An antibody Fv against the cell division protein ZapA

The starting design was an antibody Fv set against a largely helical surface of ZapA, a cell division protein from Bacillota. Every complex described here was a computed model, and the effects on binding were predicted from those models rather than measured.

ZapA sequence: MNFPDMVQGENGLLIELRCNNTFNEQLFADITDYLNKHLSEWKTNGSIPVADAVSIFNLIDDLAGGNRFLSEKTALRVEDAALEIQDIISELEP

Starting Fv: VH: EVQLVESGGGLVQPGGSLKLSCAASGFNFSKYAMNWVRQAPGKGLEWVARIKPALLGYDTYYADSVKDRFTISRDDSKNTAYLQMNNLKTEDTAVYYCARTEPGGGTGLDYWGQGTLVTVSS VL: QTVVTQEPSLTVSPGGTVTLTCGSSTGEGPEDLVFNWVQQKPGQAPRGLIGSTSNRFSGTPARFSGSLLGGKAALTLSGVQPEDEAEYYCLLALRTGAVFGGGTKLTVL

Computed backbone of the complex, before any changes:
């Protein structure tokens, strides 16, 4: 499963969250592993593939935006996940 | 080392106002939700207010007992959280603690300050 | 109005094992809620012990463990020490706030 599909593909993190109110921990771990593997290269090169950049934006925007249908536990997990992604990609800052 | 230091407590008459400060150091303050918790003399802990970090819209939440009288705020450039307390009542007499919401998928209050005493008395 | 219920007091002998429980009035099962634990020794500020039901914070002794038990959150102390005499608060985390239980006074005799 490629990175855009992990984020928002048919069986991706955001689709499971929106459609099934489920936060898939394994998909999130795969997403963070992908980011951690590529961030040093992206920073050195000064560029990110367009599909990856769009997927990162959609990931943060959706996770931070809230969803009133989530259980208390899942809603709190989603908010923390947004903060975790922000922390990971902050390595790209000069 | 993570440190939280409250200040601004004191004696105030009913109907008065106070502003508390919580100075933070030793962590990236802008990434954490911050809380105020109070403890009346001889009583248990009562959560008072929370402010979320910028990514989550600086959203604020209050216990029903203080809603519309207290305002939590933060200044990320000063690493400081605040509690503006208006229309104070004798039942607001307590030690006020600031506490940090833990990182990494948690929701607990991992680090606490030593507290500042607010006494509301005629 | 959400209420978090704890035993008012418990007693344990040094070296013994005790379990504190924490129930919620929300109607959701405990697996759908997030519970945290806070310790306060007499005359001191509170300290965080456990987050996310079972995660010990830095500096929390290994004798403290958090779990779900019988429809409630649980804090288990194994091999209790005299310095564990304290008040223990359960904290239910919510998206829009938090609710403390009334606290359990643990006496070590």
């Amino acid at each position: 499963m490629n990175f855009p599909d992990m984020v928002q593909g048919e069986n991706g993190l955001l689709i499971e969250l929106r459609c099934n109110n489920t936060f898939n921990e394994q998909l999130f771990a795969d997403i963070t592993d992908y980011l951690n593997k590529h961030l040093s290269e992206w920073k050195t090169n000064g560029s990110i593939p367009v599909a990856d950049a769009v997927s990162i934006f959609n990931l943060i925007d959706d996770l931070a935006g809230g969803n009133r249908f989530l259980s208390e536990k899942t809603a709190l997990r989603v908010e923390d996940a947004a903060l975790e992604i922000q922390d990971i990609i902050s390595e790209l800052e000069p | 080392e993570v440190q939280l230091v409250e200040s601004g407590g004191g004696l105030v008459q009913p109907g008065g106002s106070l502003k508390l400060s919580c100075a933070a150091s030793g962590f990236n303050f802008s990434k954490y939700a911050m809380n105020w918790v109070r403890q009346a003399p001889g009583k248990g802990l009562e959560w008072v207010a929370r402010i979320k970090p910028a990514l989550l819209g600086y959203d604020t939440y209050y216990a029903d007992s203080v809603k519309d009288r207290f305002t939590i705020s933060r200044d990320d450039s000063k690493n400081t959280a605040y509690l503006q307390m208006n229309n104070l009542k004798t039942e607001d007499t307590a030690v006020y603690y600031c506490a940090r919401t833990e990182p990494g998928g948690g929701t607990g209050l991992d680090y606490w300050g030593q507290g500042t005493l607010v006494t509301v008395s005629s | 109005q959400t209420v978090v219920t704890q035993e008012p007091s418990l007693t344990v002998s040094p070296g013994g094992t005790v379990t504190l429980t924490c129930g919620s009035s929300t109607g959701e099962g405990p697996e759908d809620l997030v519970f945290n634990w806070v310790q306060q020794k007499p005359g001191q500020a509170p300290r965080g012990l456990i987050g996310s039901t079972s995660n010990r914070f830095s500096g929390t002794p290994a004798r403290f463990s958090g779990s779900l038990l019988g429809g409630k959150a649980a804090l288990t102390l194994s091999g209790v020490q005299p310095e564990d005499e304290a008040e223990y608060y359960c904290l239910l985390a919510l998206r829009t706030g938090a609710v403390f239980g009334g606290g359990t006074k643990l006496t070590v005799l």

Binder residues carry the prefix H: or L: for the heavy or light chain, and unprefixed residues belong to ZapA. Numbering runs sequentially along each chain, not by an antibody scheme.

In CDR-H2, H:L55 and H:L56 covered a nonpolar patch around A64 and L83, while H:K52 formed a salt bridge with E79. The CDR-H3 backbone hydrogen-bonded to D80, and the light chain lay over E72, K73, A75 and L76. Each variant was made from, and compared with, the best design so far, called the parent sequence.

The first swap, H:N28T in CDR-H1, was predicted to leave binding about the same. Neither asparagine nor threonine kept in touch with ZapA. Nearby H:K31 gained a salt bridge with D87, but this brought no evident benefit, and the swap was not kept.

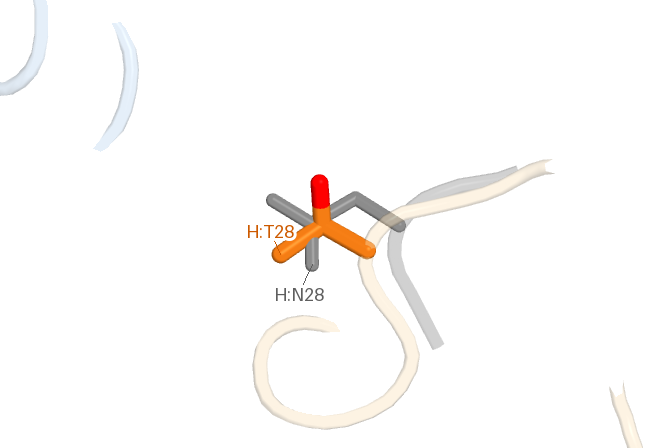
The H:N28T site, with no ZapA residue near enough to draw; close-ups show the old side chain in gray, the new one in orange and target residues in blue. Here and below, any dashes link polar atoms that lie close in one sampled model; a bond that most other predictions lack is treated as absent in the text.

L:R95H, in CDR-L3, made little difference to predicted binding. Arginine had hydrogen-bonded to the backbone of N67, whereas histidine bonded to E72. Both rested against A75 and kept a main-chain hydrogen bond to E72. One polar interaction seemed to have replaced another of similar worth, and the parent sequence stood.

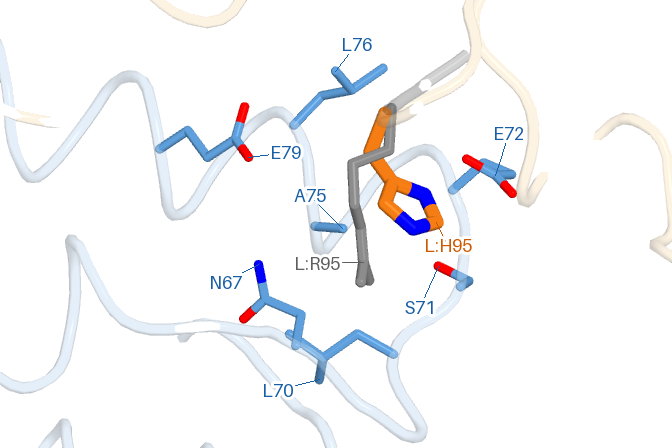
L:R95H with ZapA residues including N67, E72 and A75.

At the same position, L:R95V was predicted to improve binding. Valine gave up the bond to N67, preserved the main-chain bond to E72, and touched L76 as well as A75. A short, branched side chain probably fitted this nonpolar part of the helix better than a long, flexible, charged one. The variant became the parent sequence.

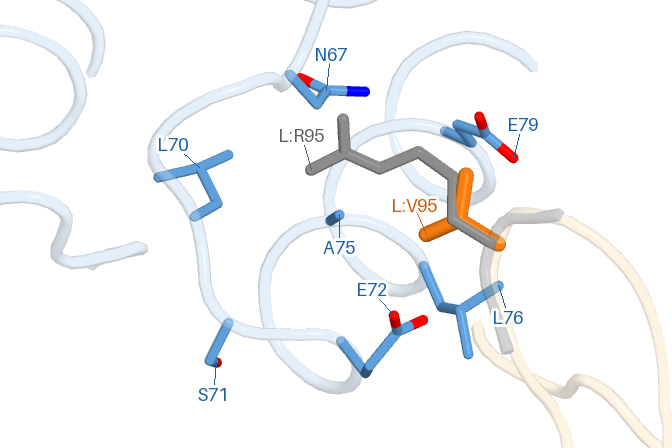
L:R95V with ZapA residues including N67, E72, A75 and L76.

With H:P103L in CDR-H3, predicted binding stayed level. Proline had made no lasting contact, while leucine reached L83. Meanwhile H:K31 exchanged its contact with Q86 for a hydrogen bond to S90. The added nonpolar contact yielded no clear net gain, so proline remained.

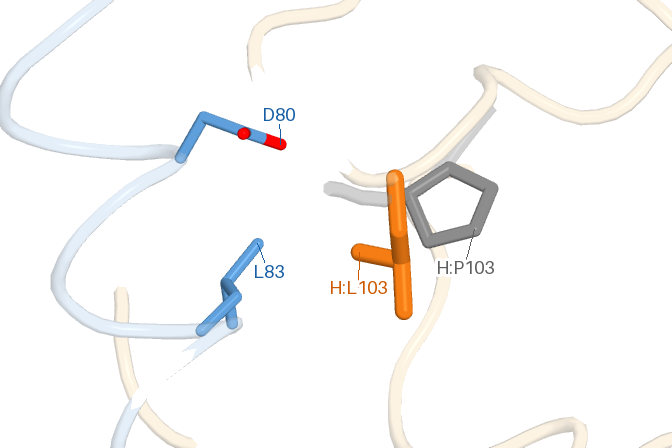
H:P103L beside D80 and L83 of ZapA.

A variant combining H:K52G in CDR-H2, H:L109P in CDR-H3, and L:G97N and L:A98L in CDR-L3 was predicted to impair binding severely. Glycine could not replace the salt bridge from H:K52 to E79, and H:L56 lost contact with L83. The other three positions had no stable contact before or after. Losing the charge pair was a plausible cause, but the other swaps, especially a backbone-constraining proline, could have distorted the loops. The variant was discarded.

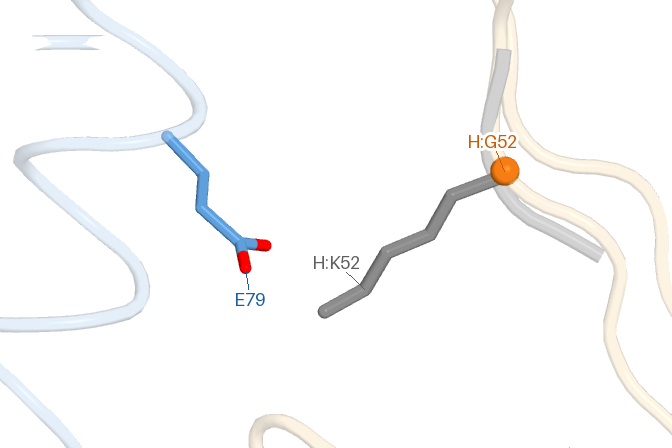
The H:K52G swap opposite E79 of ZapA.

The CDR-H2 swap H:L55I was predicted to impair binding. In the parent sequence, leucine lay against I60, A64, A82, L83 and Q86. Isoleucine lost A64 and A82, and neighbouring H:L56 came away from L83. The two isomers are similarly hydrophobic, but isoleucine branches closer to the backbone, which suggested that shape mattered in reaching the small alanines. Leucine was retained.

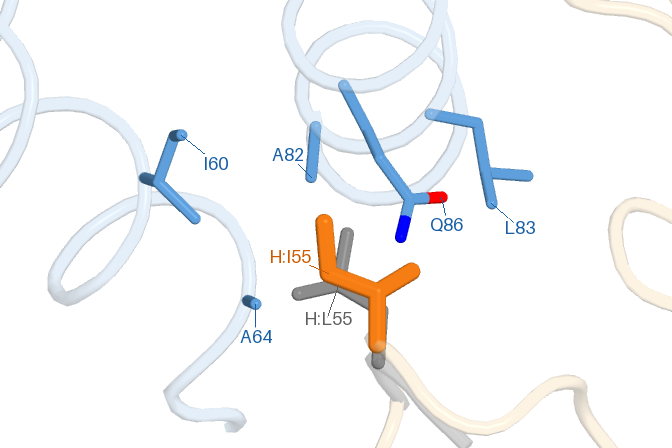
H:L55I among ZapA residues I60, A64, A82, L83 and Q86.

L:L33Y in CDR-L1 had no appreciable effect on predicted binding. Leucine had only grazed K73, and tyrosine settled against E72 instead. Placing a ring against this charged stretch apparently offered little, and the swap was dropped.

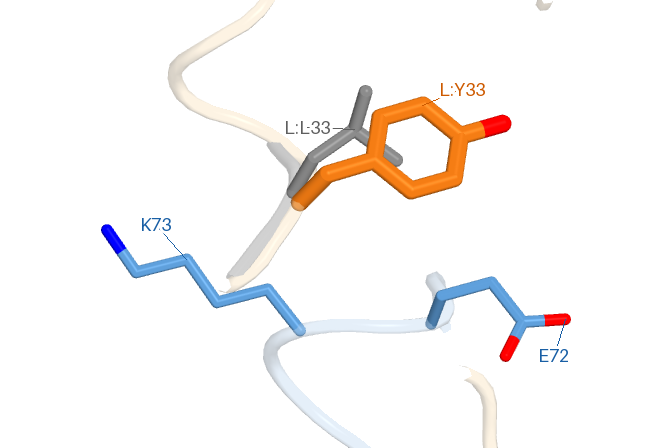
L:L33Y near E72 and K73 of ZapA.

L:A93L in CDR-L3 was predicted to improve binding. Alanine had scarcely reached L76, whereas leucine packed against it. Elsewhere, H:T107 traded its contact with L76 for a hydrogen bond to D80, L:D32 met S71, L:L33 met E72, and L:E31 lost its backbone hydrogen bond to K73. Fuller burial of the hydrophobic L76 was a likely explanation, though these surrounding shifts may have contributed. The swap joined L:R95V in the parent sequence.

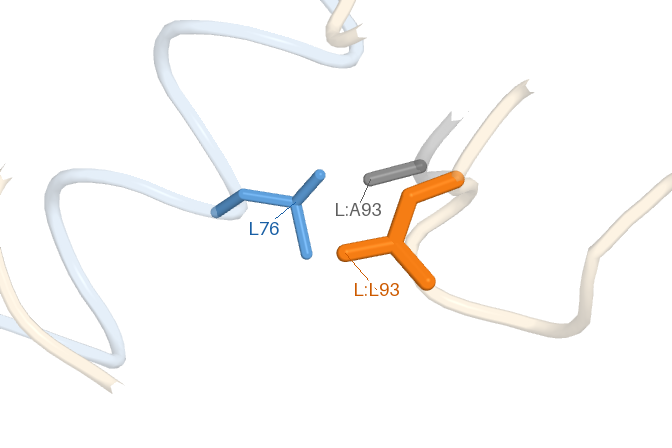
L:A93L next to L76 of ZapA.

Tried again in this background, H:P103L was predicted to leave binding essentially unchanged. Leucine turned proline's glancing approach to D80 and L83 into steady contact, but the hydrogen bond from H:T107 to D80 disappeared. Gain and loss may have cancelled, and the variant was set aside.

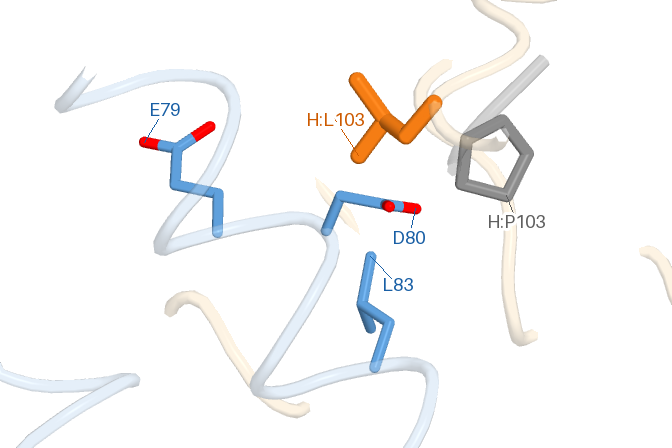
H:P103L with ZapA residues E79, D80 and L83.

H:L55N in CDR-H2 was predicted to impair binding greatly. Asparagine held on to Q86 but lost A64, A82 and L83. H:L56 also parted from A64, although H:K52 gained packing against E79. Asparagine is near leucine in size, but its amide is costly to bury without hydrogen-bond partners. Taken with the isoleucine variant, this implied that the site favored both leucine's shape and its nonpolar character, and leucine stayed.

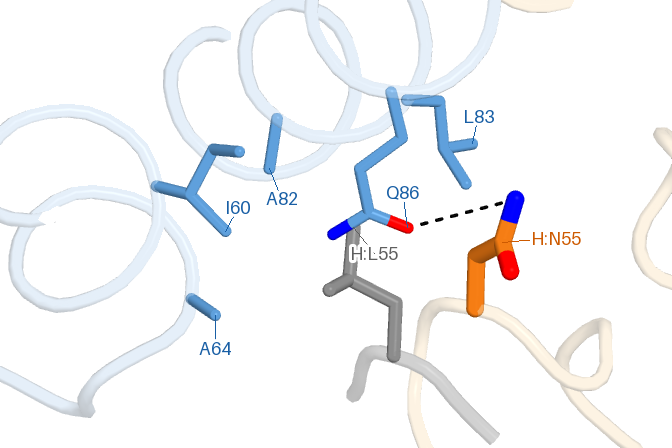
H:L55N among ZapA residues I60, A64, A82, L83 and Q86.

A variant combining H:L56F in CDR-H2 with H:P103L, H:G105D and H:L109I in CDR-H3 was predicted to improve binding. Phenylalanine kept the contacts with A64, E79 and L83 and extended to A82, while H:L103 lay against E79 and D80. Positions H:105 and H:109 had no persistent contact in either the parent sequence or the variant. H:P53 left L83, and H:T107 lost its bond to D80. The broader ring may have covered the nonpolar patch more completely, but no single swap could be credited, and H:P103L alone had been neutral. All four were carried forward.

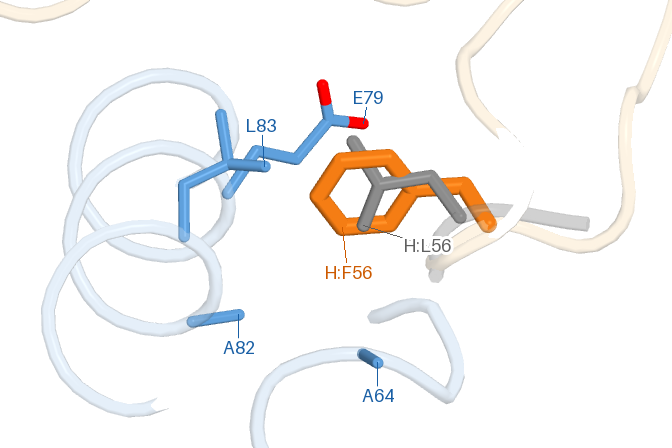
The H:L56F swap with ZapA residues A64, E79, A82 and L83.

In CDR-H1, H:K31Y was predicted to impair binding. Lysine formed a salt bridge with D87 in the current parent sequence, and tyrosine replaced it with packing against Q86 and D87. H:L103 shifted from E79 to L83, and H:T107 regained its bond to D80. A positive charge probably suited this acidic spot better than a neutral ring, although the same bridge had brought no clear gain when it appeared with H:N28T. Lysine was kept.

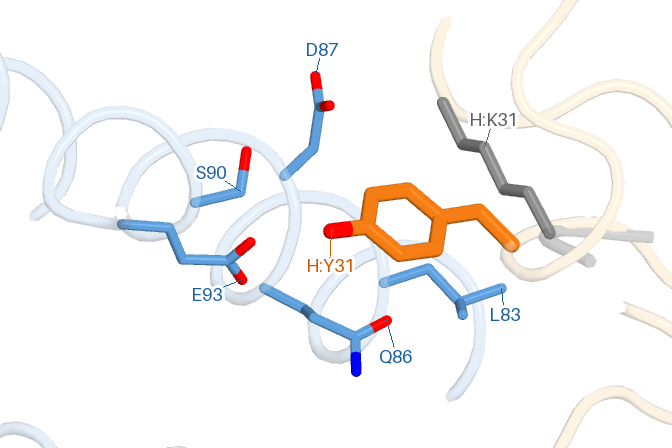
H:K31Y with ZapA residues including Q86, D87 and S90.

Predicted binding hardly moved with L:L94N in CDR-L3. Asparagine leaned on E72 as leucine had, though L:L33 lost its own contact there. Unlike H:55, this position faced a charged residue and seemed not to need a hydrophobic side chain. The parent sequence was unchanged.

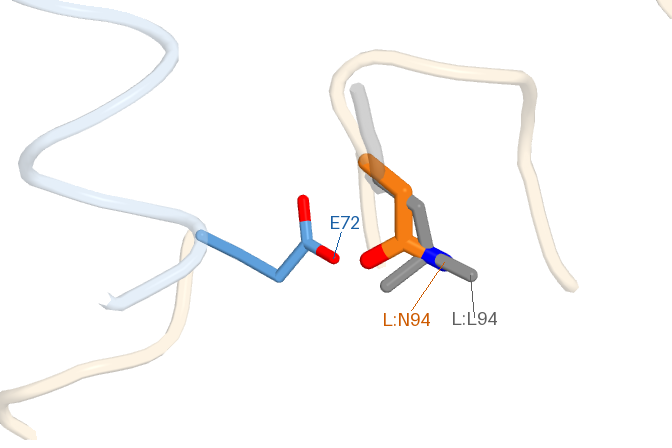
L:L94N beside E72 of ZapA.

A variant combining H:K52L with the reversions H:F56L, H:L103P and H:I109L, across CDR-H2 and CDR-H3, was predicted to impair binding sharply. H:L52 merely brushed E79, where lysine had made a salt bridge. H:L56 fell short of A82, and H:P103 touched D80 but not E79. H:K31 moved from its bridge with D87 to Q86, while H:P53 returned to L83 and H:T107 bonded to D80. A large drop had again accompanied removal of H:K52, pointing to that charge pair, but the reversions also undid most of an earlier favorable set. The variant was rejected.

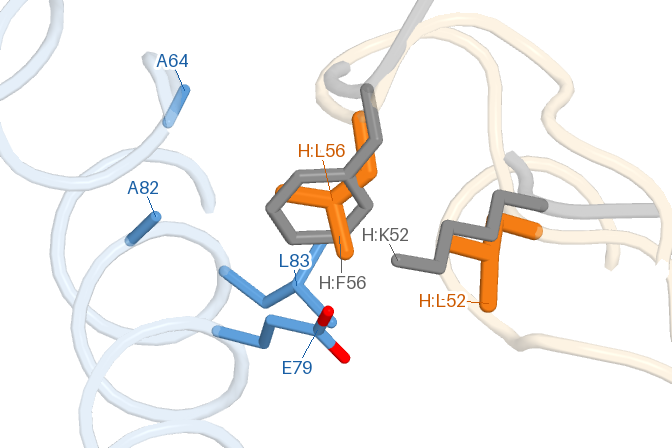
H:F56L and H:K52L with ZapA residues A64, E79, A82 and L83.

The CDR-L1 swap L:D32S was predicted to be neutral for binding. Serine lost aspartate's contact with S71 but preserved the hydrogen bond between its own backbone and that of K73. Such a bond needs no particular side chain, which may explain the tolerance. Aspartate remained.

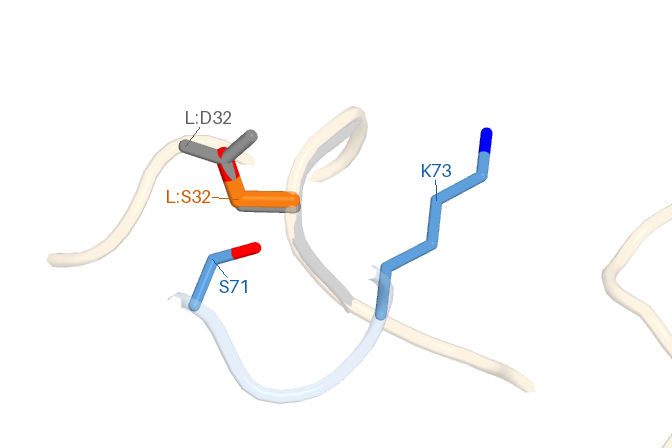
L:D32S near S71 and K73 of ZapA.

L:V95T in CDR-L3 left predicted binding much as it was. Threonine kept the main-chain bond to E72 and the contacts with A75 and L76, and also touched E79. It has nearly the shape of valine, so a compact, branched form seemed to count for more here than strict hydrophobicity. Valine was retained.

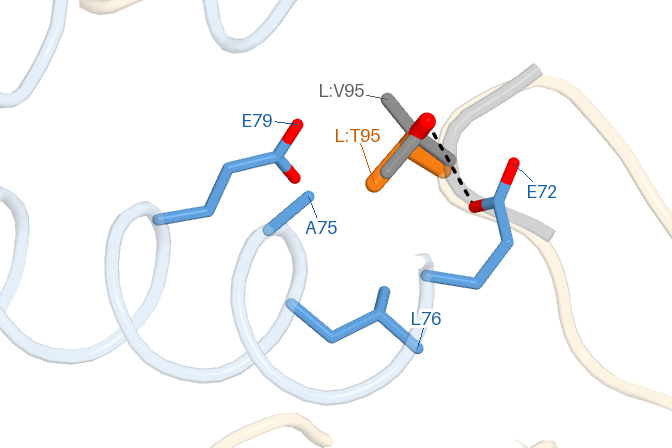
L:V95T with ZapA residues E72, A75, L76 and E79.

In the same loop, L:L93I was predicted neither to improve nor to impair binding. Both isomers rested on L76, suggesting that this position needed nonpolar bulk but was less particular about branching than H:55. The swap was not adopted.

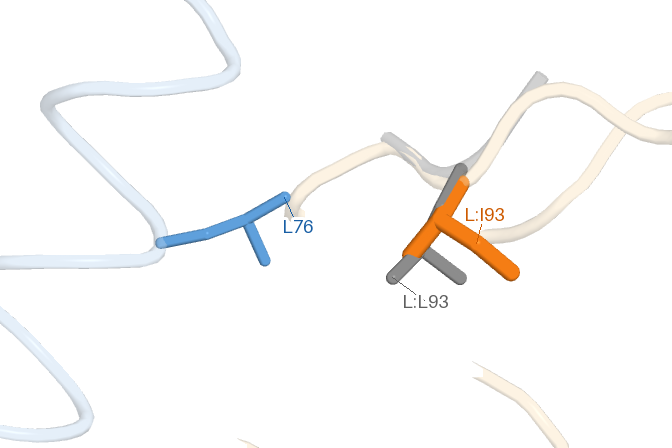
L:L93I next to L76 of ZapA.

The best design overall therefore carried H:L56F, H:P103L, H:G105D, H:L109I, L:A93L and L:R95V. It was predicted to bind far better than the starting Fv, and its interface was modelled with confidence.

Final Fv: VH: EVQLVESGGGLVQPGGSLKLSCAASGFNFSKYAMNWVRQAPGKGLEWVARIKPALFGYDTYYADSVKDRFTISRDDSKNTAYLQMNNLKTEDTAVYYCARTELGDGTGIDYWGQGTLVTVSS VL: QTVVTQEPSLTVSPGGTVTLTCGSSTGEGPEDLVFNWVQQKPGQAPRGLIGSTSNRFSGTPARFSGSLLGGKAALTLSGVQPEDEAEYYCLLLLVTGAVFGGGTKLTVL

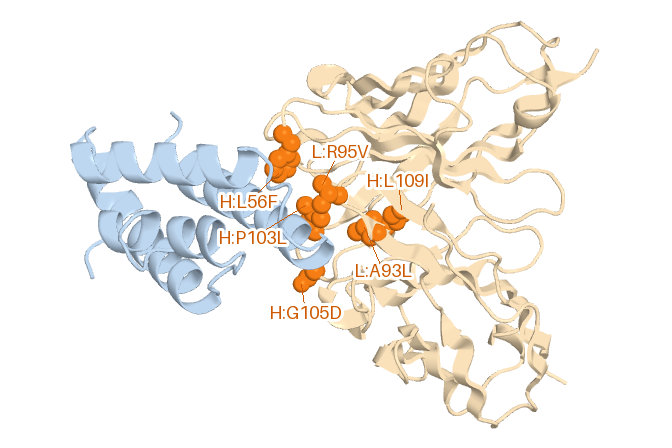
The whole final complex, with ZapA in pale blue, the Fv in pale orange and the side chains that differ from the start as orange spheres.

The predictions favored a binder that covered two nonpolar patches on ZapA and paired with the acidic residues beside them. At A64, A82 and L83, this meant leucine at H:55, with phenylalanine at H:56 supported only as part of a group of swaps. At A75 and L76, it meant leucine or isoleucine at L:93 and a small, branched valine or threonine at L:95. Lysine was favored at H:31, facing D87, and probably at H:52, facing E79, though that position was never changed alone. Backbone hydrogen bonds from H:G104, L:D32 and L:V95 to D80, K73 and E72 rounded out the interface, while H:28, L:32, L:33 and L:94 tolerated the side chains tried. The models argued against a polar or differently branched residue at H:55 and against giving up either lysine, and they did not reward every added contact.